# Designing a minibinder against a putative 2Fe-2S ferredoxin

The target is a putative 2Fe-2S ferredoxin from Sphingomonadales.

Target sequence: MPKVTYRPVNGDAITVDAFPDMTLMEIALCNDIPGIVGLCGGICSCATCHVYIDDAWVARLPQPTGEERDMVDGLDNARPTSRLGCQVTVTDALDGLVVEVAEEA

Starting minibinder: NPMIDLFVQIAMRYIRRRHPGFHMSEGELREFVERVVRRVGSTKEMELLMEVIEELEEFIAANQ

Predicted structure:
Amino acid sequence: MPKVTYRPVNGDAITVDAFPDMTLMEIALCNDIPGIVGLCGGICSCATCHVYIDDAWVARLPQPTGEERDMVDGLDNARPTSRLGCQVTVTDALDGLVVEVAEEA
Amino acid sequence: NPMIDLFVQIAMRYIRRRHPGFHMSEGELREFVERVVRRVGSTKEMELLMEVIEELEEFIAANQ
């Protein structure tokens, strides 16, 4: 099972096991990761699953769709590494993925 | 239970990817997930999801 590490805004990093092909949002919800809420259920209409991908991993992820980019671009705390966690599927190739949980805007 | 909807979505995607010839309606899958959740009771959500997937695999094996 791939492992994912979440760094919350407050508190220690949390490393959890993921079932393959879960999204970062689904993994976070199933493991009660602070700061990830998922209000829209993963339909890319809110930013409650906003994360920053660790620099070591950014190049390994597929590029976001235009819809995700538009949503992220509207956030006050967007960074070049911003992704919506509902749009990032964790595969075995991403074992060890590290993300920072974004502060709710 | 807000986790039921999430588990159903995850399980439907799991079946499509891992068992493409197996057919189960969303309604049937929801009932299946609800029965497992009710039986297992209060535990960590990830452990509950893994139990759902394990029992789903057993169900699929028994019905193919």

All structures and outcomes here come from computer prediction, and none has been checked by experiment.

## Helix 1 and its neighbours in helix 3

What does L6N+Y14S do to the starting design, our first reference? In the binder's helix 1, Leu6 rests against target Leu29 and Tyr14 against target Phe19.

Result: The modelled interaction gets much weaker, and the candidate has no reliable placement. Two hydrophobic contacts are traded for small polar side chains, which probably cover these greasy spots poorly.

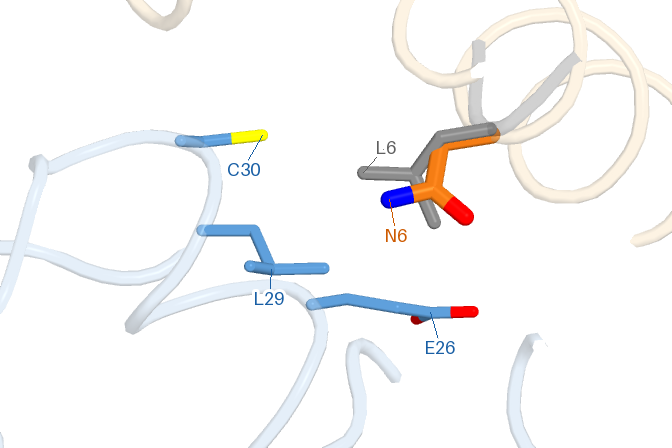
L6N overlaid on the reference pose near target Glu26, Leu29 and Cys30, with the old side chain gray, the new one orange and target residues blue. Here and below, any dashes link polar atoms that lie close in one sampled model; the text follows the consensus of the predictions, so the two can differ.

How does Q9T+R13Y fare? Binder Gln9 only grazes target Gly41, while binder Arg13 forms a salt bridge with target Glu26 and a hydrogen bond to the backbone of target Asp21.

Result: Predicted binding is reduced. Thr9 makes no lasting contact, and Tyr13 lies against target Met25 and Gly41. The binder shifts, and its Arg17 takes over Arg13's partners at the cost of its own salt bridge to Asp21. One arginine apparently cannot do the work of two.

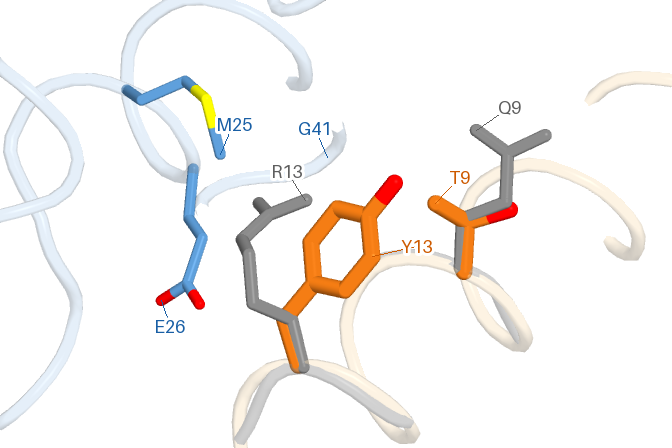
R13Y and Q9T near target Met25, Glu26 and Gly41, with the old binder overlaid on the new pose.

What about L6E+I53F? Binder Leu6 touches target Leu29, and Ile53, in the binder's helix 3, touches target Phe19.

Result: This candidate comes out far behind in the prediction, with no dependable pose. Glu6 would put a negative charge beside a hydrophobic residue and near target Glu26, a plausible penalty, though Phe53 may contribute.

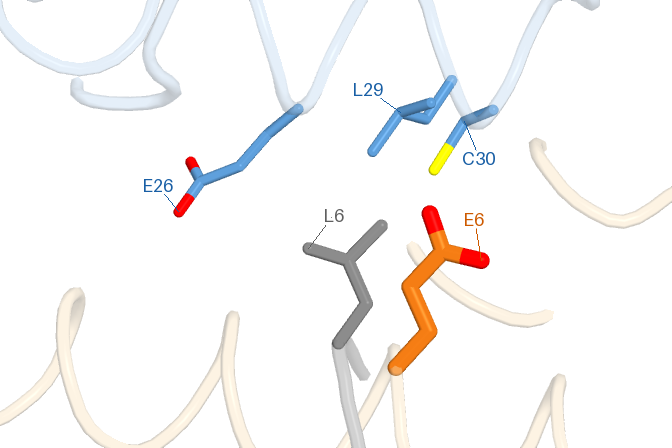
L6E beside target Glu26, Leu29 and Cys30.

Where does L6H+R17N lead? Along with Leu6's contact on target Leu29, it alters binder Arg17, which lies against target Asp21 and pairs with its charge.

Result: It underperforms badly in silico and finds no convincing position. Asparagine is too short and too neutral to reproduce the salt bridge, and histidine is a polar stand-in for leucine. Either could be responsible.

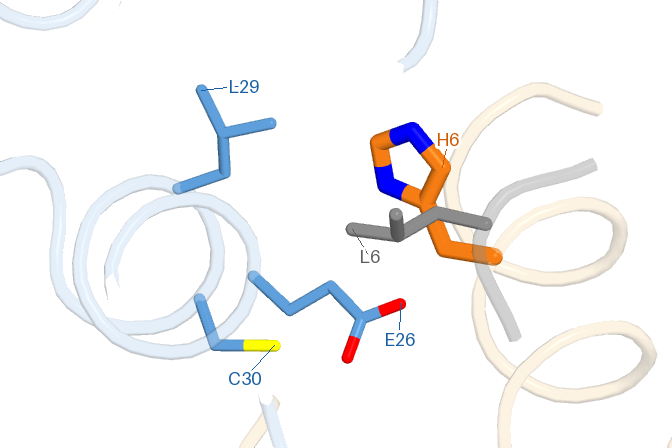
L6H with target Glu26, Leu29 and Cys30.

What follows from R13I+M46Q? Binder Arg13 bonds to target Asp21 and Glu26. Binder Met46 nestles against target Ala18, Phe19 and Met22, and its backbone hydrogen-bonds to that of target Cys30.

Result: Predicted binding is sharply reduced, and the pose is uncertain. The likely problem is a double mismatch: a hydrocarbon facing acidic residues and a polar amide facing hydrophobic ones.

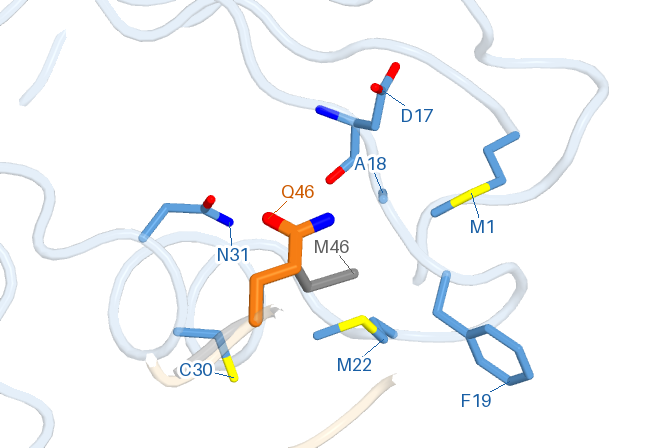
M46Q overlaid on the reference pose, among target residues including Ala18, Phe19, Met22 and Cys30.

And L6Y+R13A? The binder residues replaced are Leu6, on target Leu29, and Arg13, which links to target Asp21 and Glu26.

Result: The modelled interaction gets weaker, again without a trustworthy pose. Alanine cannot make arginine's polar bonds, and tyrosine may fit poorly in leucine's place.

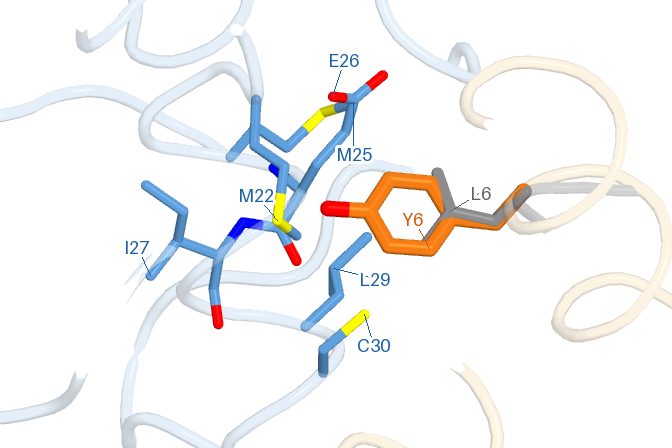
L6Y overlaid on the reference pose, near target residues including Glu26, Leu29 and Cys30.

What happens with F7L+R13K? Binder Phe7 just brushes target Cys30, and binder Arg13 holds the Glu26 salt bridge and the Asp21 backbone bond.

Result: The candidate comes out behind in the prediction. Lys13 keeps both polar interactions, while Leu7 makes no stable contact. Elsewhere, binder Met3 leaves target Cys30, and binder Met46 leaves target Ala18 and Phe19. That lost packing may explain the drop, but it cannot be traced to one substitution.

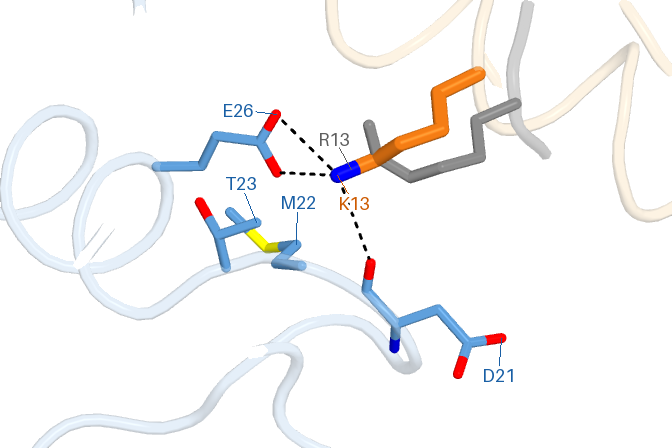
R13K with target Asp21, Met22, Thr23 and Glu26.

How does P2S+Y14L compare? Pro2, near the binder's N-terminus, has no persistent contact, and binder Tyr14 leans on target Phe19.

Result: Predicted binding is improved, and this candidate becomes the reference. Ser2 stays off the target, while Leu14 sits against target Asp21. Binder Arg18 gains a hydrogen bond to the backbone of target Pro20, although binder Met3 and Glu45 loosen from target Cys30. Perhaps a compact but still hydrophobic residue at 14 lets this end of the helix settle closer.

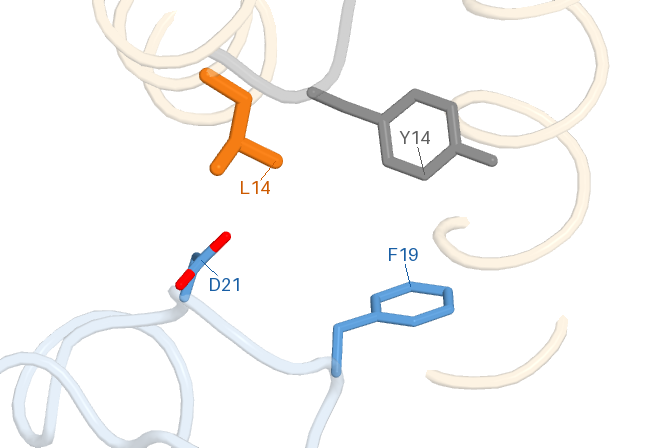
Y14L beside target Phe19 and Asp21.

What comes of L6Y+F7Y? In the new reference, binder Leu6 contacts target Leu29 and Cys30, and binder Phe7 skims Cys30.

Result: The modelled interaction gets far weaker, and no clear pose emerges. Two hydroxyl-bearing rings may be too bulky or too polar for this small hydrophobic patch.

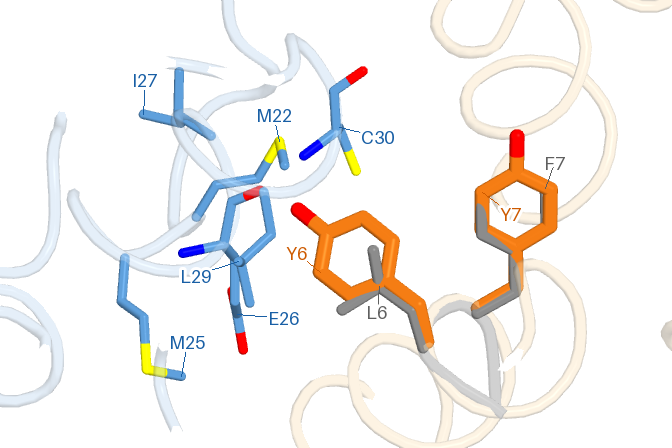
L6Y and F7Y overlaid on the reference pose, near target residues including Glu26, Leu29 and Cys30.

## Helix 3 along Phe19 and Cys30

What is the effect of M50I+I53Y? Binder Met50 lies against target Met1 and Phe19, and binder Ile53 now only grazes Phe19.

Result: The candidate underperforms heavily in silico and cannot be placed with confidence. A branched isoleucine and a rigid tyrosine may be unable to mould themselves around the Phe19 ring.

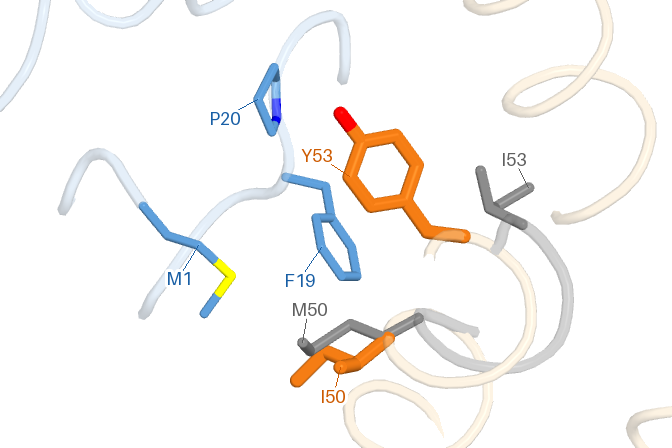
M50I and I53Y with target Met1, Phe19 and Pro20.

What about E45K+I53M? Binder Glu45 lightly touches target Leu29 and Cys30, and in the starting design it lies close to target Asp32. Binder Ile53 has only its glancing contact with target Phe19.

Result: The modelled interaction gets stronger, so both substitutions join the reference. Lys45 rests on Cys30 and forms a salt bridge with Asp32, while Met53 settles onto Phe19. Turning a repulsion into an attraction probably helps, as may methionine's flexible reach, but their shares cannot be separated.

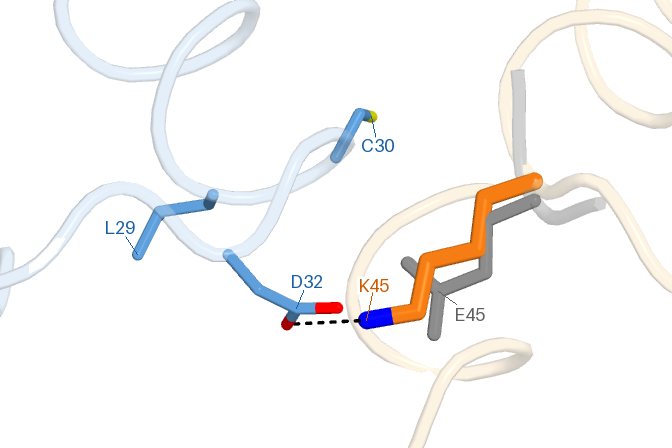
E45K with target Leu29, Cys30 and Asp32.

How does I10K+M50Y turn out? Binder Ile10 sits against target Glu26, and binder Met50 spans target Met1 and Phe19.

Result: Predicted binding is greatly reduced. Yet Lys10 gains a salt bridge with Glu26, a hydrogen bond to the target's Asp21 backbone and contact with target Met22. Tyr50 keeps Phe19 but not Met1, and binder Leu14, Arg18 and Phe19's neighbour at position 46 each lose a contact. The new polar bonds seem not to repay the disturbed fit around them.

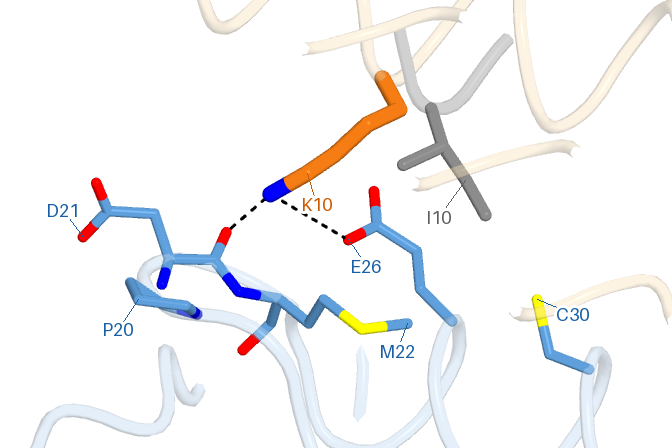
I10K among target Pro20, Asp21, Met22, Glu26 and Cys30.

## The Leu29 patch and the charged contacts

What does L6I+R18P bring? Binder Leu6 meets target Leu29, while binder Arg18 hydrogen-bonds to the backbone of target Pro20 and forms a salt bridge with target Asp21.

Result: It falls far behind in the prediction. Ile6 only brushes target Leu29 and Cys30, and Pro18 has no stable contact. Isoleucine's different branching probably spoils the packing, while proline removes the charge and may distort the end of the helix.

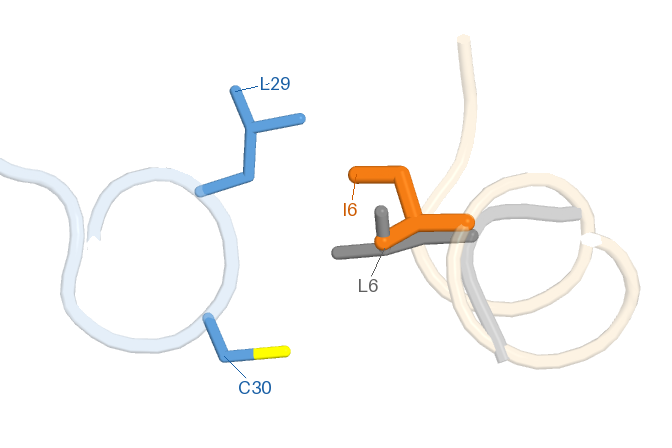
L6I beside target Leu29 and Cys30.

Where does L6A+K45I land? Binder Leu6 covers target Leu29, and binder Lys45 touches target Cys30 while pairing with target Asp32.

Result: The modelled interaction gets weaker. Ala6 no longer reaches the target, and Ile45 keeps Cys30 but not the salt bridge. Binder Leu14 picks up target Met22, but binder Arg18 lets go of target Pro20, and binder Met46 of target Phe19. Both reach at 6 and charge at 45 plausibly matter.

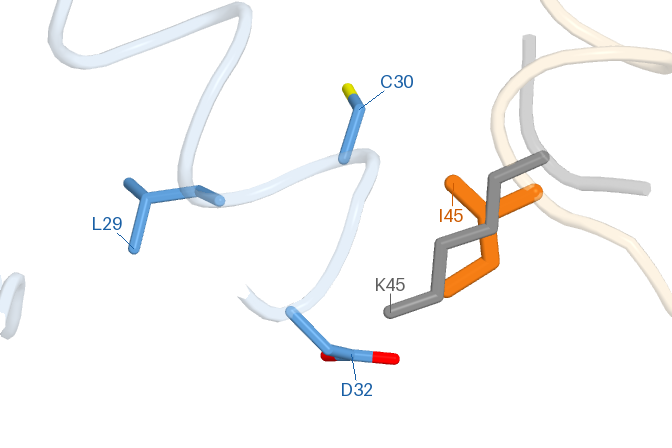
K45I with target Leu29, Cys30 and Asp32.

What happens with R13L+R18G? Binder Arg13 engages target Glu26 and the Asp21 backbone, and binder Arg18 engages the target's Pro20 backbone and Asp21 side chain.

Result: Predicted binding is much reduced. Leu13 skims Glu26 and target Gly41, and Gly18 holds nothing steadily. Binder Arg17 again moves to Arg13's partners, abandoning its salt bridge with Asp21, and helix 3 loses some packing. The acidic patch is probably left short of positive partners.

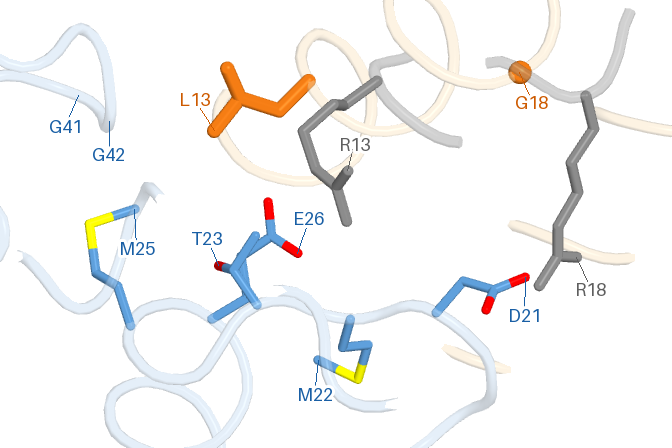
R13L and R18G near target residues including Asp21, Glu26 and Gly41.

## Around Met22 and the Asp21 loop

How does M46F+L49F fare? In the binder's helix 3, Met46 contacts target Ala18, Phe19 and Met22, and Leu49 contacts Met22.

Result: This candidate outperforms the reference in silico and replaces it. Phe46 lies against target Asp17, Ala18, Cys30 and Asn31, with a backbone hydrogen bond to Cys30, and Phe49 spans Met22 and Cys30. Binder Leu14 reaches Met22 and binder Glu57 reaches Phe19, though binder Arg18 loses its bond to target Pro20. The two rings likely fill this region more completely together.

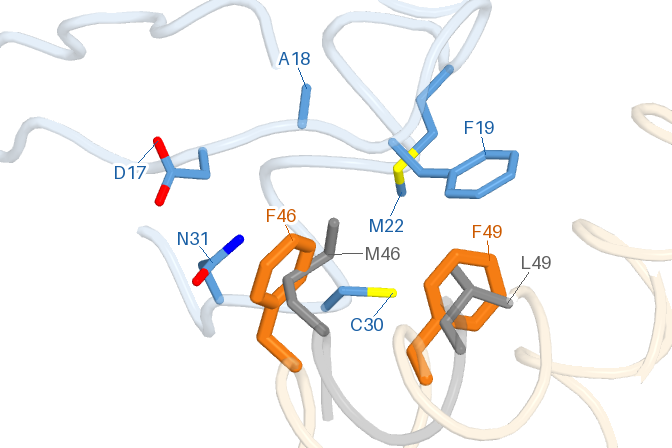
M46F and L49F among target Asp17, Ala18, Phe19, Met22, Cys30 and Asn31.

What does R13W+R18H do? Binder Arg13 still bonds to target Asp21 and Glu26, while binder Arg18 now rests on target Phe19 and pairs with Asp21.

Result: The modelled interaction gets much weaker, and the pose becomes unreliable. Tryptophan is uncharged and histidine mostly so, which suggests that neither ring can replace arginine's salt bridge.

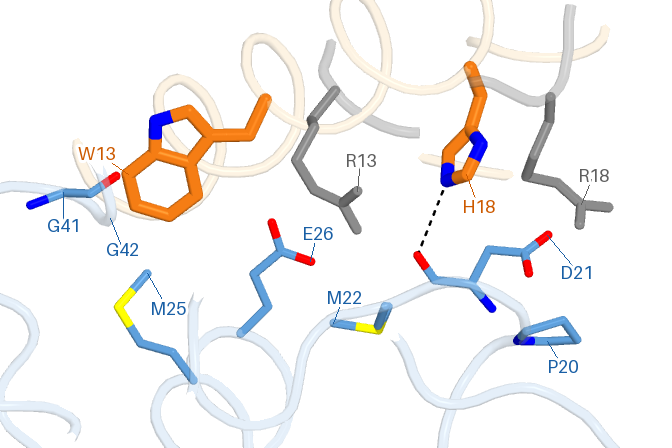
R13W and R18H near target residues including Pro20, Asp21 and Glu26.

## What the target asks of a binder

The best design carries P2S+Y14L, E45K+I53M and M46F+L49F. It comes out far ahead of the starting design in the prediction, with a confidently modelled interface.

Best design: NSMIDLFVQIAMRLIRRRHPGFHMSEGELREFVERVVRRVGSTKKFELFMEVMEELEEFIAANQ

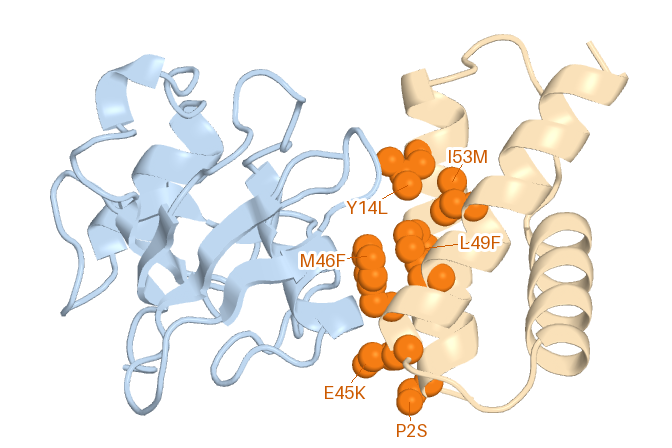
The whole final complex, with the target pale blue, the binder pale orange and side chains that differ from the start shown as orange spheres.

Every candidate carries two substitutions, so preferences at single positions remain inferences.

The predictions favor positive charge opposite the target's acidic residues: binder Arg13 at Glu26 and the Asp21 backbone, Arg17 and Arg18 at Asp21, and Lys45 at Asp32. Every candidate that replaces Arg13 falls behind, even the one with lysine.

They also favor well-fitted hydrophobic side chains. In binder helix 1, that means Leu6 on target Leu29, Ile10 against target Glu26, and Leu14 over target Phe19, Asp21 and Met22. In helix 3, it means aromatic Phe46 and Phe49 around target Ala18, Met22 and Cys30, with flexible Met50 and Met53 on target Phe19.

On this computed evidence, avoid replacing binder Leu6, whether with something polar, smaller, aromatic or differently branched. Avoid neutralizing the arginines, leaving an acid facing target Asp32, or putting small polar or amide side chains at 14 and 46. Be wary, too, of rings at 50 and 53, and of adding a salt bridge at the expense of the surrounding packing.